Q: Two sequences to start.
Target, alkylhydroperoxidase: MKPRMIPSAELMPEVVQHIQGLYAAAFKGGVPPSTIALMHLRISQINGCSFCVASGSREALDRKETPERVYSVAAWREAPYYTNAERAALALAEAVTRIADRPDPVSDEVWNEARKYYDEKGMSALLIAIAITNVFNRFNVPLKTVAGTMPAPEQ
Starting binder, a 71-residue minibinder: SAEREAARMLIKFVAYGMIKDRKLLKSIVKQLLSMGYDKLGKALEELAKEEHPSKVKKAIEIVLDVYKELN

A model of the two together, with the target as the first chain:
């Protein structure tokens, strides 16, 4: 299996600056990095991005997440490993990712539950993080980026 | 901290070779400084000043050092 072409960020390097800027803004919103990592995994599973699931799983383990929290996230509704704030963020991430699939994709129930744990700045950070993960999935899936090709961060 | 997370993300971009020229590095440094990410921005600013071409290995070492210092 091989990629369809070289990465878009390699051909258009200015994309890197703007993705970095969006993340840098989101990181100020007070959302724990672990919550962003869980959302990243769940979104990537929904969008079928094997590269993003593999790299996100490795990233979470490198951050010392338990294996259970990593491999159970697809079943987060049933699994006992997540806080109520994390569950609210995961529900939001799923709904926003599936925005085209139904007429009221982000219900008041999903929104109001997240608002219990995140103020307006935090909600904005969640939305930015969700959007960026979807951007990565939409880059890697069409390019057929091969899972396991991303270097792990130094520990 | 937000700066630690920004450093971690930048490690990935540098490791993928996505920051290949000094113009892009300077733009990222300017952006980081404007957002208040002073430790990261200042550390990479010195790399741009040292007349070294943007070397992947040196950039990774600098960002890793900053990442380790941040909480």
């Amino acid at each position: 299996m091989k990629p369809r072409m070289i990465p878009s960020a390699e051909l258009m390097p200015e994309v890197v600056q703007h993705i970095q800027g969006l993340y840098a803004a989101a990181f100020k919103g007070g959302v724990p990095p672990s919550t962003i990592a869980l959302m990243h995994l769940r979104i990537s599973q929904i969008n079928g991005c094997s590269f993003c699931v593999a790299s996100g799983s490795r990233e979470a383990l490198d951050r010392k997440e338990t294996p259970e929290r990593v491999y159970s996230v697809a079943a987060w509704r049933e699994a006992p490993y997540y806080t109520n704030a994390e569950r609210a963020a995961l529900a939001l991430a799923e709904a926003v990712t599936r925005i085209a699939d139904r007429p009221d994709p982000v219900s008041d129930e999903v929104w109001n539950e997240a608002r219990k744990y995140y103020d307006e700045k935090g909600m904005s950070a969640l939305l930015i993080a969700i959007a960026i993960t979807n951007v990565f999935n939409r880059f890697n899936v069409p390019l057929k980026t091969v899972a396991g090709t991303m270097p792990a961060p130094e520990q | 901290s937000a700066e630690r997370e920004a450093a971690r993300m930048l490690i990935k971009f540098v490791a993928y070779g996505m920051i290949k020229d000094r113009k892009l590095l300077k733009s990222i440094v300017k952006q980081l400084l404007s957002m208040g990410y002073d430790k990261l921005g200042k550390a990479l600013e010195e790399l741009a000043k040292e007349e070294h071409p943007s070397k992947v290995k040196k950039a990774i070492e600098i960002v890793l050092d900053v990442y380790k210092e941040l909480n």
Where does the binder sit on the target?

A: On a mostly helical face. Binder helix 1 runs over a nonpolar stretch that includes target V16, I19, Y23, F27 and F51, and reaches the loop at target M150 and P151. Binder helix 2 and the loop after it cover target P13, Q17, A24 and K28. Charged pairs sit around this: binder E5 with target R63, binder R8 and K12 with target E59, binder K20 with target E10. Everything here about contacts and binding comes from a structure prediction model and how it scores the interface; nothing has been measured.

Q: The first trial uses the starting design as the template. Is A6→Y/Y16→I/I19→M, two changes in helix 1 and one in the loop after it, an upgrade?

A: No, a predicted downgrade, so the template stays. In the template, the backbone of binder A6 hydrogen-bonds to target Q20, Y16 lies on target F51 and M150, and I19 touches target V16. The model doesn't settle on a position for the new side chains, so the cause is unclear and can't be pinned on one change.

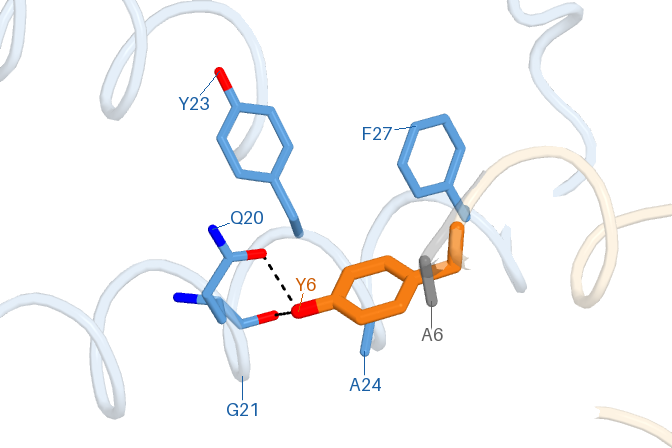
Binder A6→Y near target Q20, G21, Y23, A24 and F27, with the old side chain gray, the new one orange and the target's residues blue. In every panel, a dashed line is a polar contact in that particular model; the description keeps to bonds found in a majority of the models.

Q: On the same template, with R8→M/Q31→L/M35→L, is binding to the target tightened or loosened?

A: Loosened, and by a lot, in the model's estimate; the template stays. Binder R8 forms a salt bridge with target E59, the Q31 side chain hydrogen-bonds to the backbone of target Q17, and M35 rests on target A24 and A25. The new side chains have no dependable placement. Methionine and leucine can't replace the charge of R8 or the polar group of Q31, which may contribute, but the three changes aren't separated.

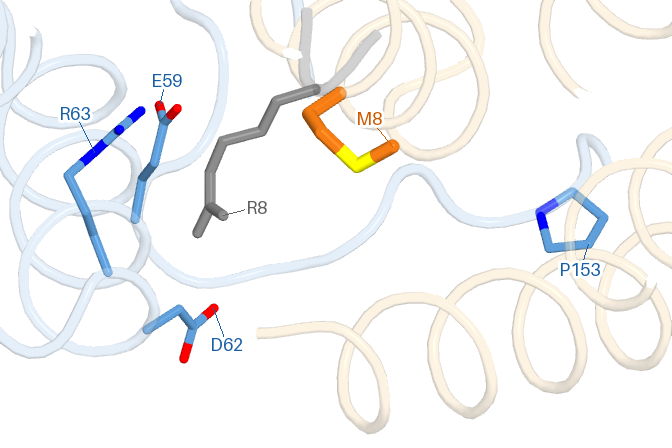
Binder R8→M, with target E59, D62, R63 and P153.

Q: Could R8→Q/L10→E/I28→F weaken the interaction with the target?

A: Yes, it likely weakens it greatly, and the template is unchanged. R8 again loses the charge that pairs with target E59. Binder L10 only grazes target Q20, while I28 in helix 2 rests on target Q17. The new contacts can't be read reliably. Lost charge pairing is one plausible factor, but this trial can't divide the blame.

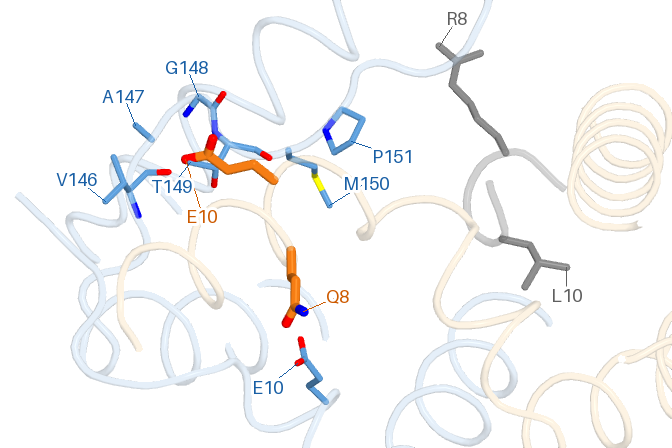
Binder R8→Q and L10→E laid onto the earlier design's pose, with target E10, V146, A147, G148, T149, M150 and P151.

Q: Now a single change on the starting design, Y16→M in helix 1. Does binding rise?

A: Yes, it is predicted to rise strongly, and this design becomes the template. M16 keeps the contacts with target F51 and M150 and adds target P151. Elsewhere, binder S27 gains a hydrogen bond to target Q17. A flexible, nonpolar side chain probably suits this greasy spot.

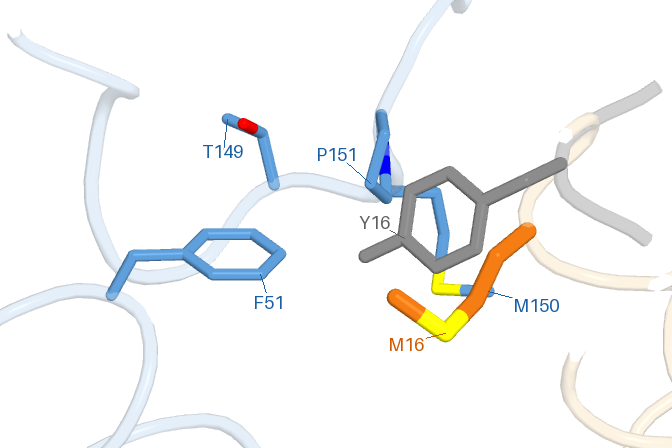
Binder Y16→M, with target F51, T149, M150 and P151.

Q: On the template with M16, is A6→V an upgrade?

A: No, a large predicted downgrade; the template stays. V6 touches target A24 as well as F27, but the backbone hydrogen bond from position 6 to target Q20 disappears. Losing that bond may outweigh the extra nonpolar contact.

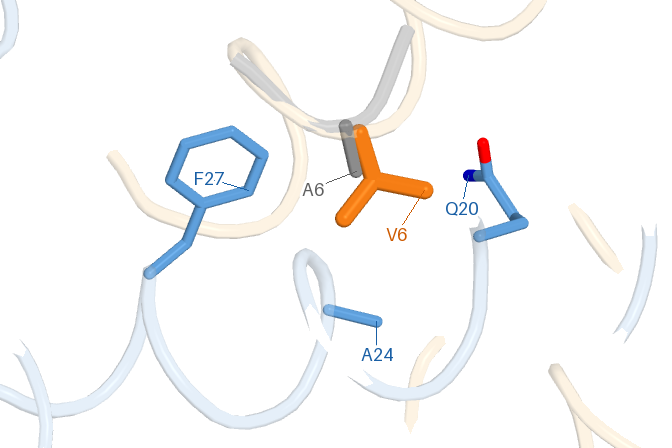
Binder A6→V, with target Q20, A24 and F27.

Q: With M9→V, also in helix 1, is binding tightened or loosened?

A: Tightened, according to the prediction, and V9 joins the template. Like M9, V9 rests on target Y23 and F27, so its own contacts don't explain the gain. Nearby, binder F13 now reaches target Y23, and the backbone of S27 hydrogen-bonds to target Q17. The smaller nonpolar side chain may simply fit better.

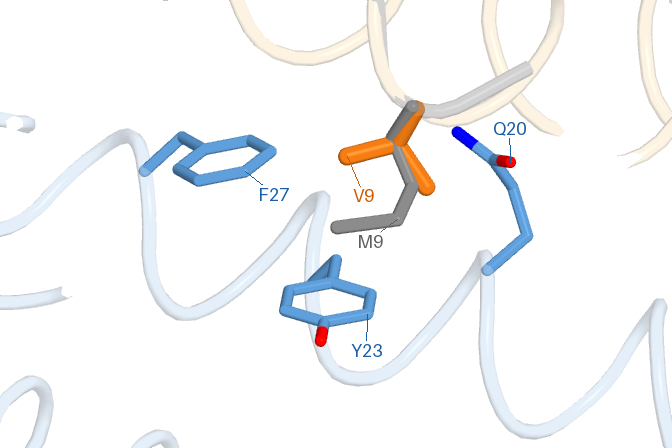
Binder M9→V, with target Q20, Y23 and F27.

Q: The template now carries V9 and M16. Could R8→Y/V9→E/M18→L weaken the interaction?

A: Yes, the model expects it to be much weaker, so the template holds. E9 still lies against target Y23 and F27, but its negative charge is now close to target E59. Y8 touches target E59 and R63, and L18 touches target A9 and V16. Binder S27 loses its hydrogen bonds to target Q17. Putting a charge among aromatics and near a like charge is a likely problem, though the changes came together.

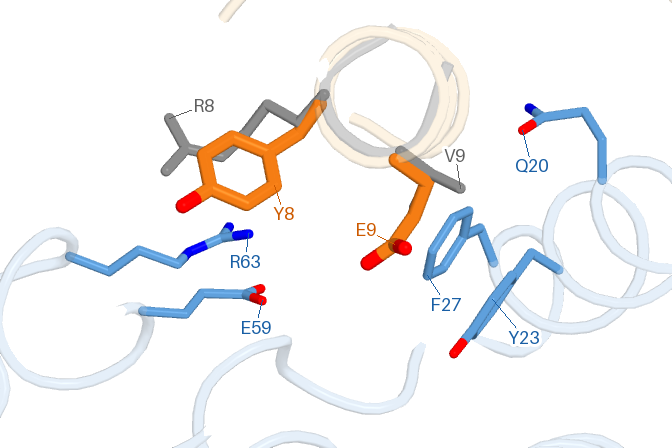
Binder R8→Y and V9→E, with target Q20, Y23, F27, E59 and R63.

Q: Does binding rise after L32→D in helix 2, on the same template?

A: No, it is predicted to fall, and the template stays. L32 only brushes target Q20 and A24, whereas D32 hydrogen-bonds to target Q20. Binder I28 also gains target V16, but the backbone of S27 loses its hydrogen bond to target Q17. That loss may cancel the local gain.

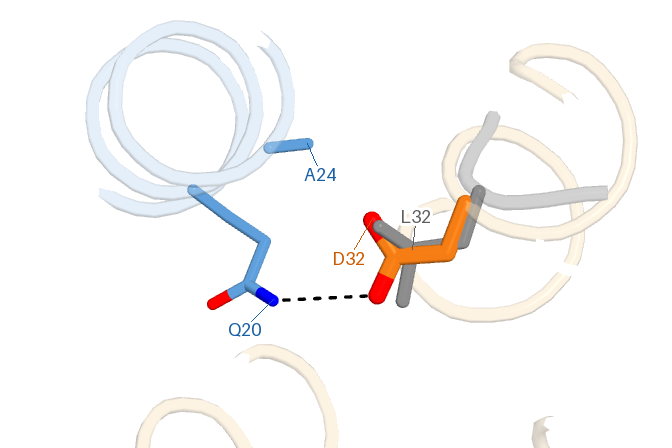
Binder L32→D, with target Q20 and A24.

Q: Is E3→D/A6→V/L32→D, two changes in helix 1 and one in helix 2, an upgrade on that template?

A: Yes, a predicted upgrade, and all three changes enter the template. This time V6 keeps the backbone hydrogen bond to target Q20 while touching target A24 and F27, and D32 hydrogen-bonds to target Q20. Position 3 has no lasting target contact before or after. A6→V and L32→D each scored worse alone on earlier templates, so the benefit seems to depend on the combination; E3→D was never tried alone.

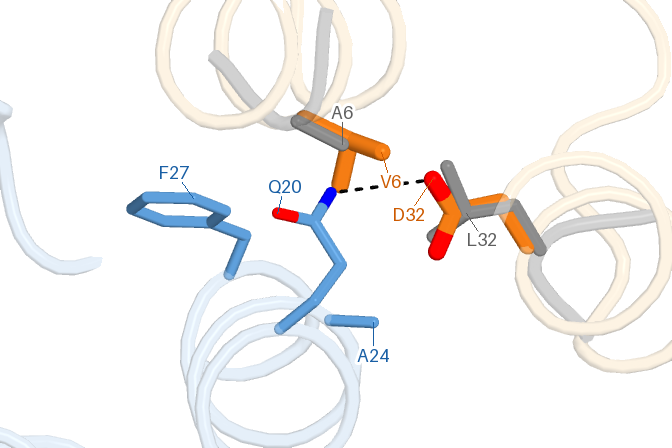
Binder A6→V and L32→D, with target Q20, A24 and F27.

Q: The template now has D3, V6, V9, M16 and D32. With F13→M, is binding tightened or loosened?

A: Loosened, by a large predicted margin; the template stays. Binder F13, in helix 1, touches target V16, I19, Q20, Y23 and F136. M13 keeps only V16 and I19. The loss of a broad aromatic side chain probably matters here.

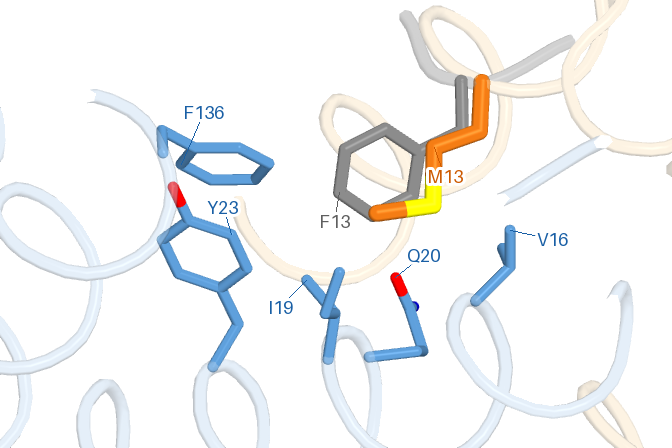
Binder F13→M, with target V16, I19, Q20, Y23 and F136.

Q: Could L24→F, at helix 2, weaken the interaction?

A: Yes, it likely does, so the template stays. F24 keeps the contact of L24 with target P13 and adds target E14 and Q17. More contact with a weaker prediction is a mismatch that the contacts don't explain.

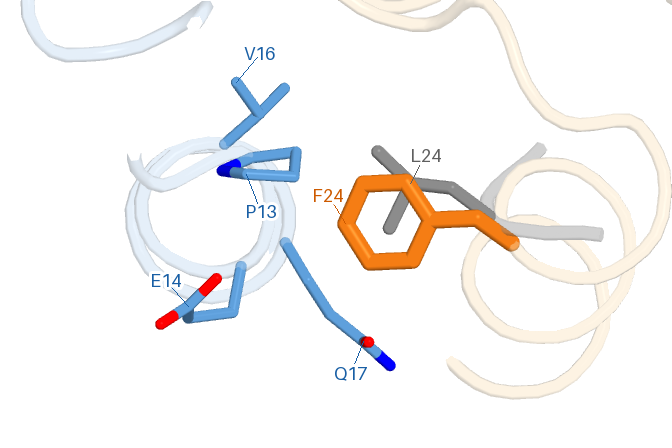
Binder L24→F, with target P13, E14, V16 and Q17.

Q: Does binding rise after Y37→M, in the loop following helix 2?

A: No, the prediction falls sharply, and the template stays. Both side chains lie on target A24 and K28, but only that of Y37 hydrogen-bonds to the backbone of target A24. Methionine can't make that bond, a likely reason for the drop.

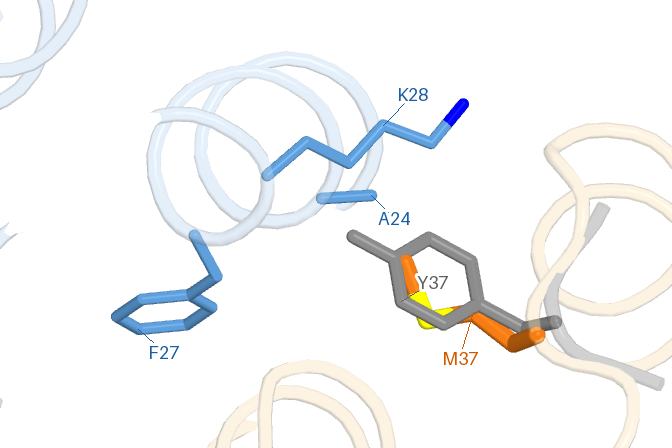
Binder Y37→M, with target A24, F27 and K28.

Q: Back at position 13, is F13→L an upgrade?

A: No, a large predicted downgrade; the template stays. L13 keeps only target V16 of the five residues F13 touches. The smaller side chain, with no aromatic ring, seems unable to cover this patch.

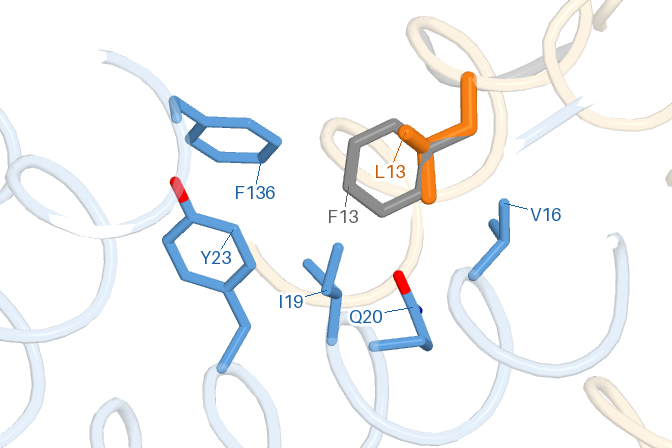
Binder F13→L, with target V16, I19, Q20, Y23 and F136.

Q: With Q31→S/D38→N/L47→E, is binding tightened or loosened?

A: Much looser, the model suggests, and the template stays. The Q31 side chain hydrogen-bonds to target Q17, including its backbone; the shorter S31 has no lasting target contact. Positions 38 and 47 have none before or after. Losing the Q31 contacts is a likely factor, but the other two changes can't be cleared.

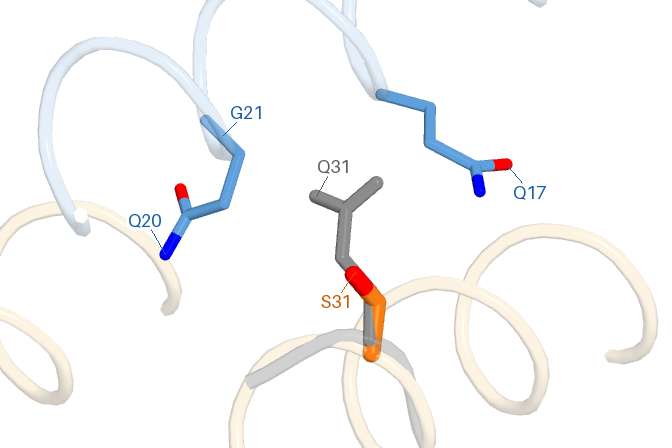
Binder Q31→S, with target Q17, Q20 and G21.

Q: Could Y37→W weaken the interaction?

A: Unlikely; it is predicted to stay similar, and the template is kept. W37 retains the hydrogen bond to the backbone of target A24 and adds target F27 to A24 and K28. Meanwhile, binder A2 loses target F27 and V6 loses target A24. These shifts may offset one another.

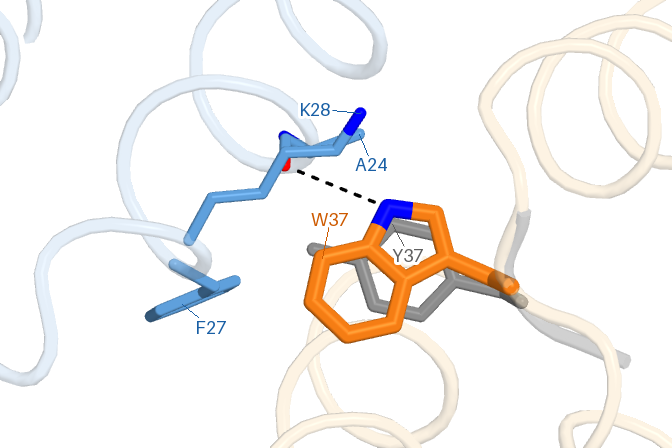
Binder Y37→W, with target A24, F27 and K28.

Q: Does binding rise after V6→M?

A: No, it is predicted to fall greatly, and the template stays. M6 touches target Q20, Y23, A24 and F27, more than V6 does, yet the backbone hydrogen bond to target Q20 is gone, and binder L10 no longer touches Q20. The longer side chain may be too large to keep that bond.

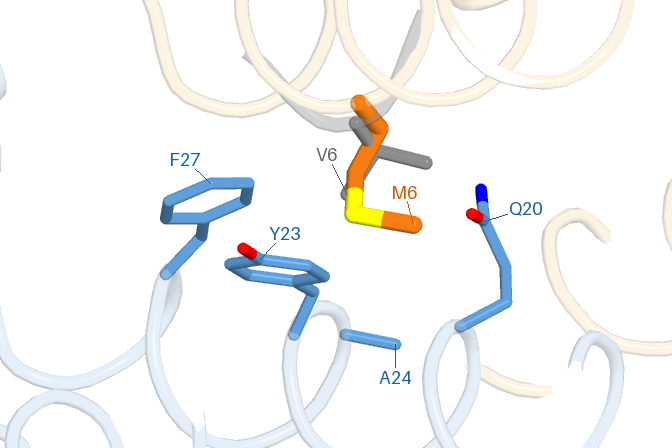
Binder V6→M, with target Q20, Y23, A24 and F27.

Q: Which design is best overall?

A: The one from the E3→D/A6→V/L32→D trial, which also carries M9→V and Y16→M. Its predicted binding is far better than the starting design's.
Final binder: SADREVARVLIKFVAMGMIKDRKLLKSIVKQDLSMGYDKLGKALEELAKEEHPSKVKKAIEIVLDVYKELN

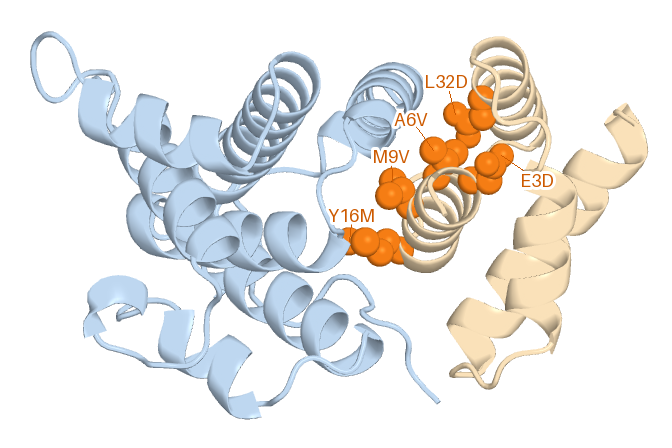
The whole final complex, with the target pale blue, the binder pale orange and the side chains that differ from the start as orange spheres.

Q: So what does this target want from a binder?

A: The predictions favor a nonpolar helix 1 with a few exact polar contacts around it. Position 13 wants phenylalanine over target V16, I19, Y23 and F136; methionine and leucine both fall well short. Position 16 favors methionine against target F51 and M150, and position 9 a small nonpolar valine against target Y23 and F27. Glutamate at 9 looks unwise, though it was tried only alongside other changes.

Position 6 should keep its backbone hydrogen bond to target Q20. Valine does so only in the combination with D3 and D32, and methionine loses it. Position 37 needs an aromatic side chain that can also hydrogen-bond to the backbone of target A24: tyrosine and tryptophan score alike, methionine far worse. Position 24 favors leucine over phenylalanine.

Keeping R8 near target E59 and R63, and Q31 on target Q17, also looks sensible, but both were changed only in groups, so that advice is less certain. Above all, extra contacts don't guarantee a better prediction: V6→M and L24→F both add some and score worse.